Edits to a minibinder against a pneumococcal VaFE repeat protein

The target is the VaFE repeat-containing surface-anchored protein of Streptococcus pneumoniae, or possibly one domain of it.

Target sequence: AESEKEIDFKEGKEKHKVEHKDKDDKAQTVVVTKEKPTKPSGKLATTVEVDGTKADAQKELELSVATDKVTKTVKDTVVYENLLAGETYKLTGQLMKITADKEEEVATKETTFVADASGNGTTSLEFEDVSLEAGVKYVVYETAESEKEIDFKEGKEKHKVEHKDKDDKAQTVVVRARSTRSSL

Starting binder sequence: QEEEEEELERLARMWQALMDLLERNPGDSSIVRRAIRIPERLNRAQRRQRRRREREARRRRRRRQ

Here is the predicted structure of the unmutated complex.
């Protein structure tokens, strides 16, 4: 018992007897750095905007054009939840032309962002000066992928979250020819 | 029927209000958590409503021919 008391006094920088605090700091630091995180499920929700008008989740953004096509800038605002706080992500947006039989990528853009300290936040990207055709439906697909591989409990990989839903009205632009009142 | 339409309208208004709030508070977790689920909820509800209308239309055609 008395030898254990002497051990208790071995610590401290020049405080040779209360070195206990130094050992506690190091031991706690080592324990924390050994734990692998669990991969978060992550989620994206988005809305597109043209000329200051946003799509909403109930109706697609509709553009009325007098010609066969129009040049517009399409802004894509991305709300993210449960990403890895402080990690840098690459956000890739794909502007997709959707028809009954196929999906065709007509533009792509990339940007980087640092996930907010909470892992929840917003970011955006813009498809500048894209040609949008009358009678066509466009949807923006999004992928967010961490720049670094993370050593998760599930394995070492980049964290990747996608939002690719051709039926999501908040990320859809429908272009209609303006001429008469209706076009059944 | 009428209650479903009112709920869809309420959700759409909530989405717009939350997106406006996020423009002013881009990192606010409570606003993000509320907003993130709304488009998916609306899309699912709209698909259910569409399927229900289609079934009812088929029933009416069979009764009338």
């Amino acid at each position: 018992a008395e030898s254990e008391k002497e051990i208790d006094f071995k610590e401290g920088k020049e405080k040779h007897k209360v070195e206990h605090k130094d050992k506690d700091d190091k031991a706690q630091t080592v324990v924390v750095t050994k734990e692998k995180p669990t991969k978060p499920s992550g989620k994206l929700a988005t809305t597109v905007e043209v000329d200051g008008t946003k799509a909403d989740a109930q109706k697609e953004l509709e553009l009325s054009v007098a010609t066969d096509k129009v040049t517009k800038t399409v802004k894509d605002t991305v709300v993210y939840e449960n990403l890895l706080a402080g990690e840098t992500y690459k956000l890739t947006g794909q502007l997709m032309k959707i028809t009954a039989d196929k999906e065709e990528e007509v533009a792509t853009k990339e940007t980087t962002f640092v996930a907010d300290a909470s892992g929840n936040g917003t970011t955006s990207l813009e498809f500048e000066d894209v040609s949008l055709e009358a009678g066509v439906k466009y949807v923006v697909y999004e992928t967010a992928e961490s720049e670094k591989e993370i050593d998760f409990k599930e394995g070492k990989e980049k964290h990747k979250v996608e939002h690719k839903d051709k039926d999501d009205k908040a990320q859809t632009v429908v272009v209609r020819a303006r001429s008469t009142r209706s076009s059944l | 029927q009428e209650e479903e339409e009112e709920e869809l309208e309420r959700l759409a208004r909530m989405w717009q209000a939350l997106m406006d709030l996020l423009e002013r508070n881009p990192g606010d977790s409570s606003i993000v958590r509320r907003a993130i689920r709304i488009p998916e909820r609306l899309n699912r509800a709209q698909r259910r409503q569409r399927r229900r209308r289609e079934r009812e239309a088929r029933r009416r055609r069979r009764r009338r021919q």

All structures and outcomes here are computed predictions, with no laboratory measurement behind them.

Step 1 applies Val32Glu/Glu40Gln to helix 2 of the starting binder, the initial template. Val32 packs against target Val79, Glu81, Asn120 and Gly121, and Glu40 forms a salt bridge with target Lys43. Grafting these edits onto the template greatly loosens its predicted grip, leaving no reliable pose. Placing an acid beside target Glu81 and neutralizing the partner of Lys43 could both contribute.

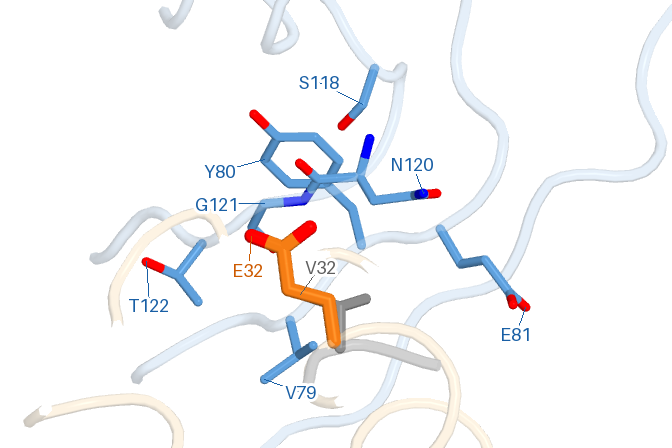
Val32Glu overlaid on the template pose near target Val79, Glu81 and Asn120, with the old side chain gray, the new one orange and target residues blue. Dashes in these pictures mark polar contacts in a single prediction; only those that persist from model to model count as bonds in the text.

Step 2 is Pro26Trp/Asn43Tyr. Binder Pro26, in the loop between the helices, hydrogen-bonds through its backbone to target Thr122, while binder Asn43 grazes target Asp165, Asp167 and Asp168. The model indicates severely impaired binding, and the binder's placement becomes uncertain. Proline's ring may hold the loop in shape for those bonds.

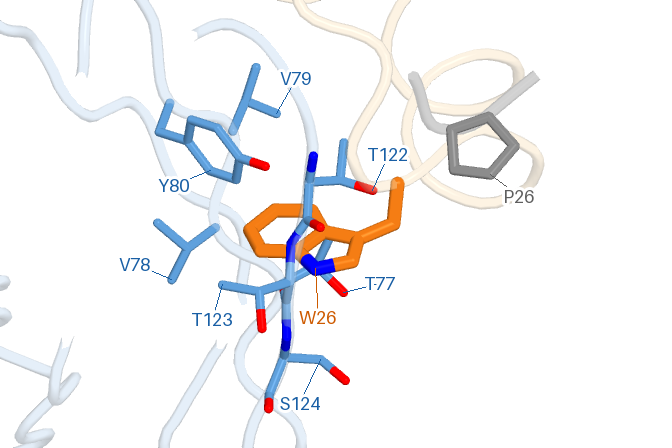
Pro26Trp overlaid on the template pose near target Val79 and Thr122.

Step 3 combines Glu9Leu/Gln16Met/Glu23Ile/Glu40Met. In helix 1, Glu9 brushes target Gln58, Gln16 rests on target Asp56, and Glu23 pairs with target Lys54 despite nearby target Glu49. Glu40 pairs with target Lys43. This variant is predicted to bind far worse, with no dependable pose. Removing the partners of both lysines is a plausible cause.

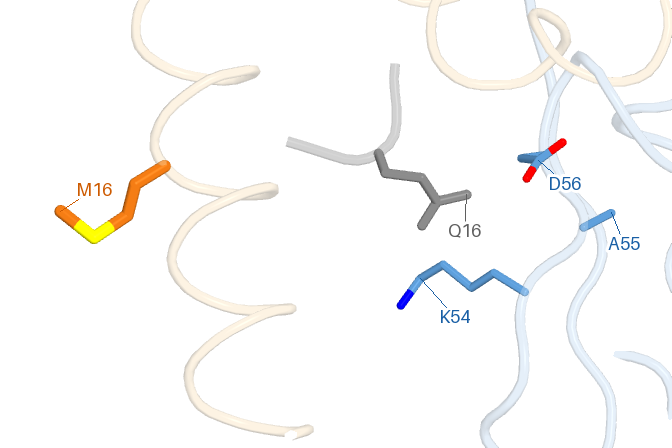
Gln16Met overlaid on the template pose near target Lys54, Ala55 and Asp56.

Step 4 is Leu8Asp/Leu22Trp/Pro26Asp/Leu42Arg. Binder Leu8 skims target Gln58, Leu22 lies against target Val79 and Thr122, Pro26 bonds to Thr122, and Leu42 covers target Ala57. The modelled grip weakens sharply, and no clear pose emerges. Crowding at position 22, a looser loop or new charges in place of leucines could be responsible.

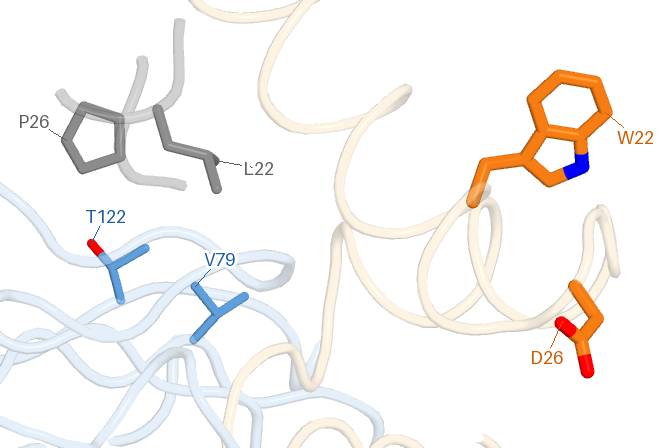
Leu22Trp and Pro26Asp overlaid on the template pose near target Val79 and Thr122.

Step 5 is Glu9Asp/Gln46Asn. Binder Glu9 has only marginal contact with target Gln58, whose backbone hydrogen-bonds to Gln46 in helix 2. The model reports improved binding, and the variant becomes the template. Asp9 now hydrogen-bonds to Gln58, and Asn46 to the backbone of target Ala57. The shorter side chains may position their polar groups better against this target loop.

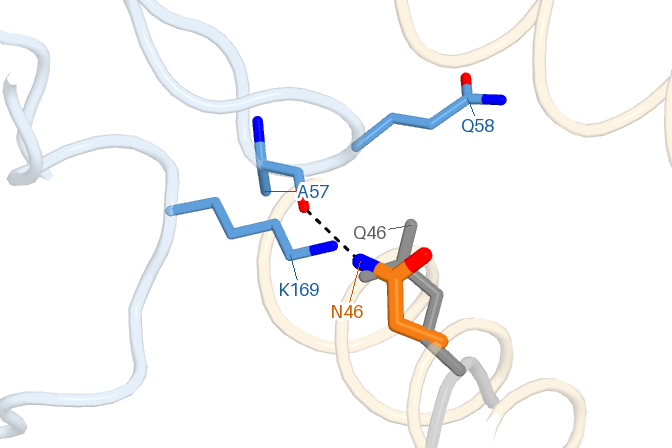
Gln46Asn beside target Ala57, Gln58 and Lys169.

Step 6 applies Ser29Leu/Arg37Lys to helix 2. Ser29 hydrogen-bonds to target Ser118 and Asn120, while Arg37 lies against target Lys43 and pairs with target Glu81. Predicted binding is much worse, and the pose is unresolved. Leucine cannot replace the serine hydroxyl, and lysine may not reproduce arginine's geometry.

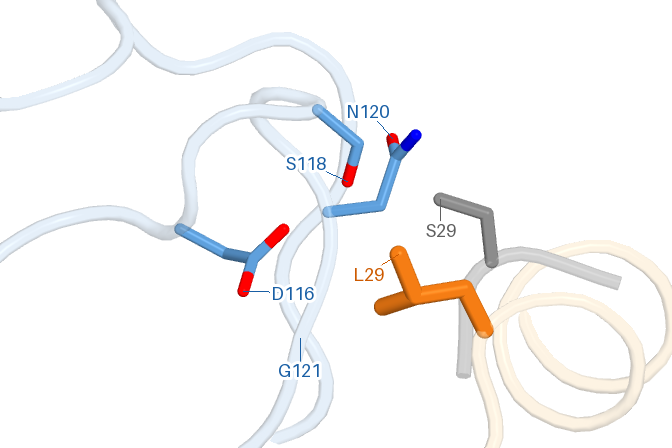
Ser29Leu beside target Asp116, Ser118, Asn120 and Gly121.

Step 7 is Ser29Tyr/Leu42Glu, replacing the binder's hydrogen-bond partner for target Ser118 and Asn120 and its nonpolar contact with target Ala57. These edits greatly loosen the predicted grip, leaving no trustworthy pose. Tyrosine's hydroxyl probably sits too far out to stand in for serine's, and glutamate is a poor match for alanine.

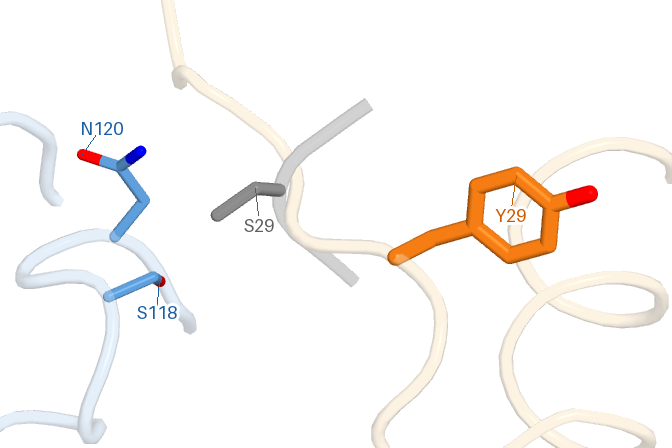
Ser29Tyr overlaid on the template pose near target Ser118 and Asn120.

Step 8 applies Leu8Phe/Leu22Glu to helix 1. Leu8 lies at the fringe of target Gln58, and Leu22 contacts target Val79 and Thr122. Modelled binding is heavily impaired, with no settled placement. Burying a charge against Val79 seems the likelier cause, although the phenylalanine cannot be excluded.

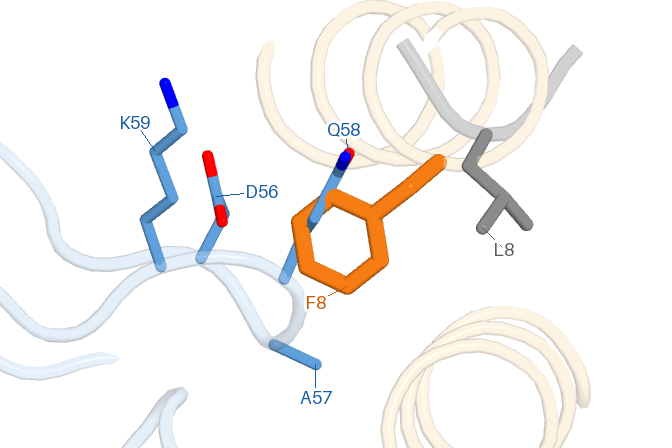
Leu8Phe overlaid on the template pose near target Asp56, Ala57 and Gln58.

Step 9 is Gln16Met/Pro39Lys. Binder Gln16 rests on target Asp56, and Pro39, in helix 2, only grazes target Ala45 and Ala57. The variant is expected to bind better and becomes the template. Met16 extends across target Lys54, Ala55 and Asp56, while Lys39 packs against Ala45 and forms a salt bridge with target Asp168. Binder Trp15 shifts from Asp56 to Ala57, and binder Asp9 loses its hydrogen bond. The added packing, the new charge pair and removal of a proline from the helix may all help. Met16 also featured in step 3, suggesting that the other edits caused that decline.

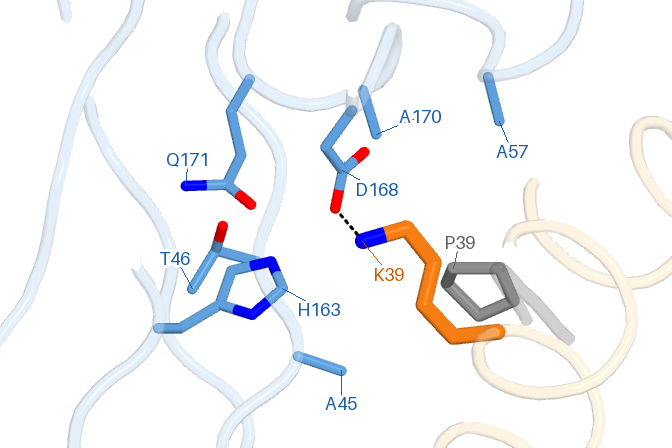
Pro39Lys beside target Ala45, Ala57 and Asp168.

Step 10 applies Met16Phe/Met19Leu to helix 1. Met16 spans target Lys54 to Asp56, and Met19 contacts target Thr47, Thr77 and Val79. The predicted grip is essentially unchanged, so the template stays. Phe16 keeps Lys54 and Asp56, and Leu19 touches Thr47 and Lys54. Binder Pro26 loses a bond to target Thr122, while binder Arg47 gains a salt bridge with target Asp165, so small changes may cancel.

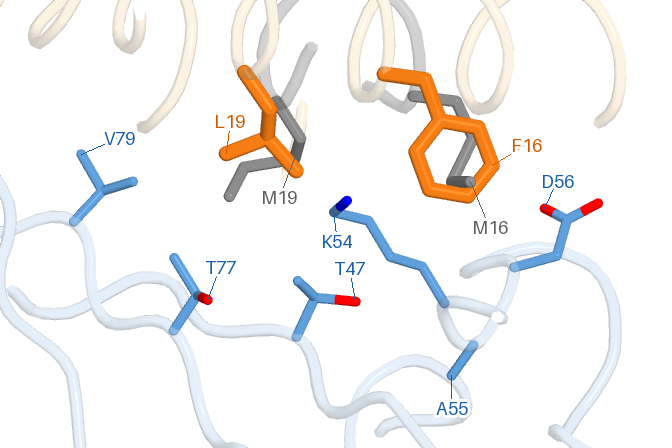
Met16Phe and Met19Leu beside target Thr47, Lys54, Asp56 and Val79.

Step 11 is Ser29Lys/Glu40Lys. Binder Ser29 hydrogen-bonds to target Asn120, and Glu40 pairs with target Lys43. The model indicates strongly impaired binding. Lys29 merely leans on Asn120, Lys40 scarcely reaches Lys43, and binder Pro26 loses its bonds to target Thr122. The charge reversal probably repels Lys43, while a long side chain at position 29 may displace the neighboring binder loop.

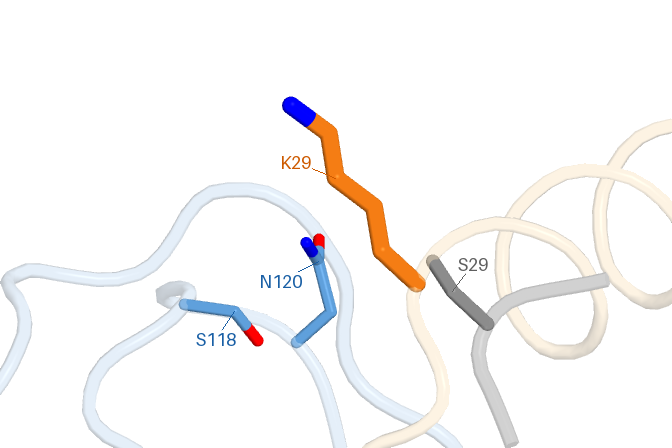
Ser29Lys beside target Ser118 and Asn120.

Step 12 combines Asp9Arg/Gly27Asn/Arg61Gly/Arg64Gly. Binder Asp9 brushes target Gln58, Gly27 in the loop skims target Asp116 and Asn120, and the arginines at the end of helix 2 make no persistent target contact. This variant is predicted to bind better and becomes the template. Arg9 packs against Gln58, Asn27 lightly touches a wider patch including target Tyr80 and Thr122, and the glycines remain uninvolved. Binder Leu42 and Asn46 gain packing on target Ala57 and Lys169, respectively, while binder Trp15 leaves Ala57. Arginine's reach may help, but the contacts do not single out an edit.

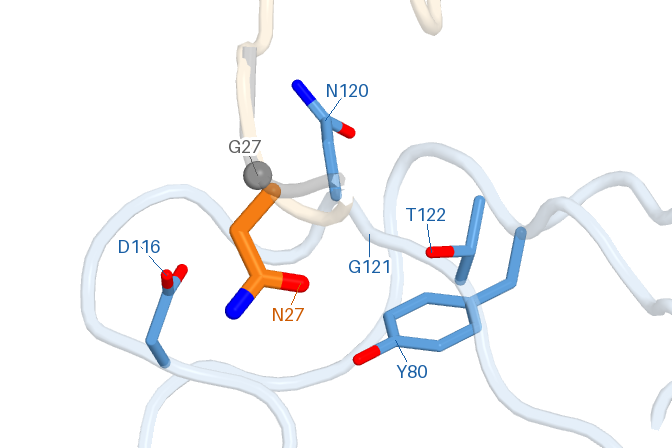
Gly27Asn beside target Tyr80, Asp116, Asn120 and Thr122.

Step 13 is Met16Phe/Arg50Asp. Binder Met16 packs against target Lys54 and Asp56, and Arg50 in helix 2 pairs with target Asp167. The edits leave the modelled grip about the same and are not kept. Phe16 preserves the packing, and Asp50 pairs with target Lys169 instead, although the salt bridges from binder Asp20 to Lys54 and binder Arg37 to target Glu81 disappear. With both charges on offer, this target loop can apparently accommodate either partner.

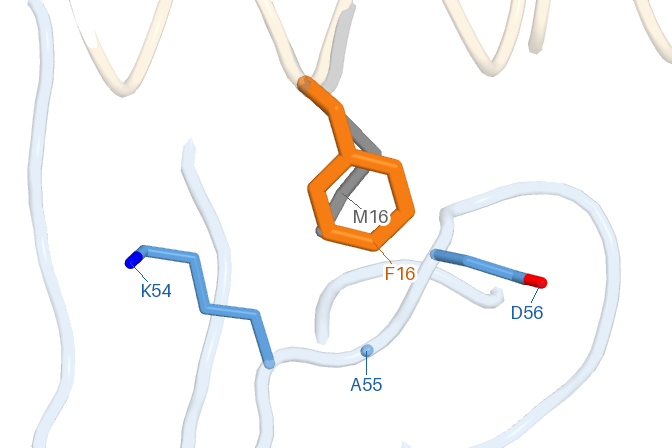
Met16Phe beside target Lys54, Ala55 and Asp56.

Step 14 is Ile36Tyr/Lys39Arg. Binder Ile36 sits in mid-helix 2 against target Lys43, Ala45, Val79 and Glu81, and Lys39 contacts Ala45 and target Asp168. Computed binding is markedly impaired. Arg39 keeps those contacts and adds a hydrogen bond to the backbone of target Thr46, while Tyr36 loses Val79. Binder Trp15, Ser29 and Val32 also lose contacts, suggesting that the bulkier pair disturbs the fit against the target strands.

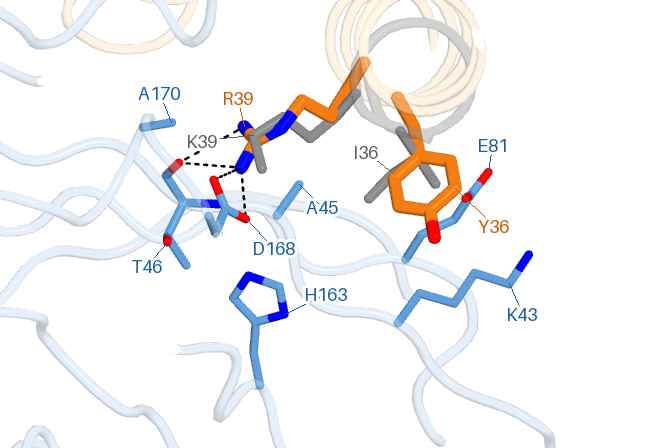
Ile36Tyr and Lys39Arg beside target Lys43, Ala45, Thr46, Glu81 and Asp168.

Step 15 is Arg33His/Ile36Val. Arg33 in helix 2 lightly touches target Glu81 and Asn120, and binder Ile36 packs against target Lys43, Ala45, Val79 and Glu81. The variant is expected to bind about as well, and the template stays. His33 packs against and hydrogen-bonds to Glu81, perhaps compensating for Val36 retaining only Lys43 and Glu81. Losing Val79 contact at position 36 therefore seems insufficient to explain step 14.

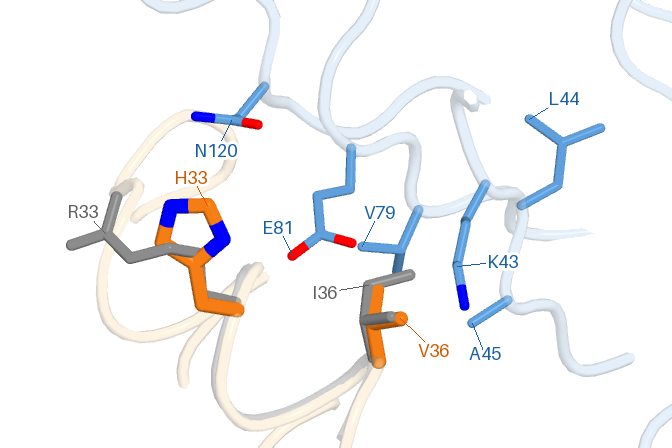
Arg33His and Ile36Val beside target Lys43, Ala45, Val79 and Glu81.

Step 16 combines Trp15Tyr/Ile36Phe/Asn46Gln/Arg50Asp. Binder Trp15 covers target Ala45, Thr46 and Thr47, and Ile36 sits on the strands around Ala45 and Val79. Asn46 engages the target Ala57 backbone and Lys169, and Arg50 pairs with target Asp167. The edits loosen the predicted grip and are not kept. Tyr15 hydrogen-bonds to the Thr46 backbone and packs against Ala57, Phe36 broadens its contacts, Gln46 only grazes Lys169, and Asp50 has no lasting partner. Lost tryptophan packing and weaker anchoring of helix 2 may outweigh the new contacts.

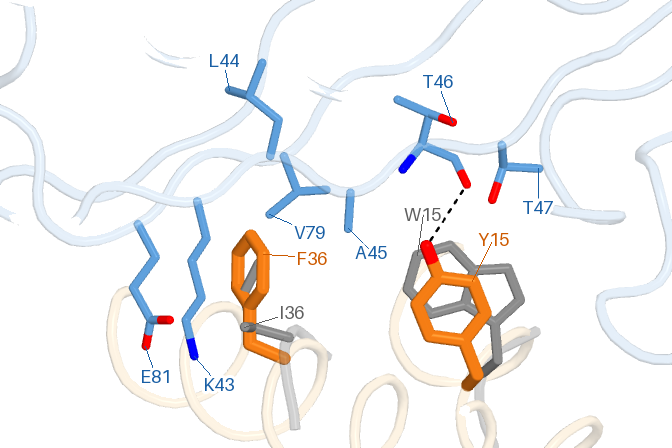
Trp15Tyr and Ile36Phe beside target Lys43, Ala45, Thr46, Thr47 and Val79.

The best design is the template from step 12, which differs from the start by Glu9Arg/Gln16Met/Gly27Asn/Pro39Lys/Gln46Asn/Arg61Gly/Arg64Gly. It is predicted to bind far better than the starting binder, with a confidently modelled interface.

Final binder sequence: QEEEEEELRRLARMWMALMDLLERNPNDSSIVRRAIRIKERLNRANRRQRRRREREARRRGRRGQ

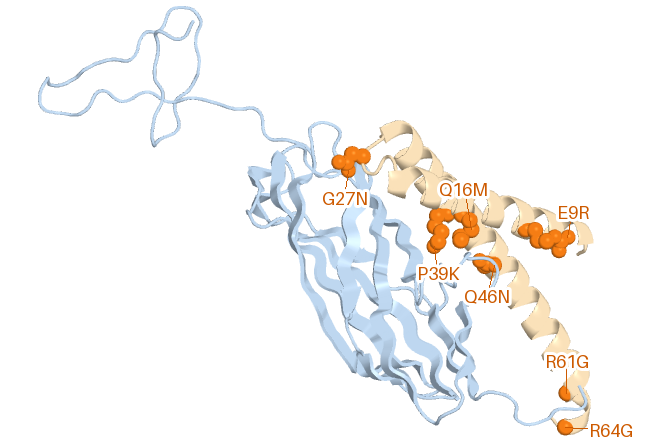
The final complex, with the target pale blue, the binder pale orange and side chains that differ from the start as orange spheres.

Because every edit comes with others, preferences at individual positions are inferences. The predictions favor a nonpolar core on the target strands around Ala45, Thr47 and Val79, supplied by binder Trp15, Met19, Leu22, Val32 and Ile36. Binder Leu42 covers target Ala57, and methionine or phenylalanine at position 16 suits target Lys54 and Asp56. Binder Pro26 and the small, polar Ser29 provide hydrogen bonds to target Thr122, Ser118 and Asn120, and Asn46 bonds to the Ala57 backbone.

Around this core, the predictions favor complementary charges: binder Asp20 and Glu23 for target Lys54, binder Glu40 for target Lys43, binder Arg37 for target Glu81, and binder Lys39 for target Asp168. Binder position 50 appears to tolerate either charge. The predictions argue against replacing Pro26, enlarging Ser29, removing the acid at position 40, putting charges at 22, 32 or 42, and placing an aromatic ring at 36.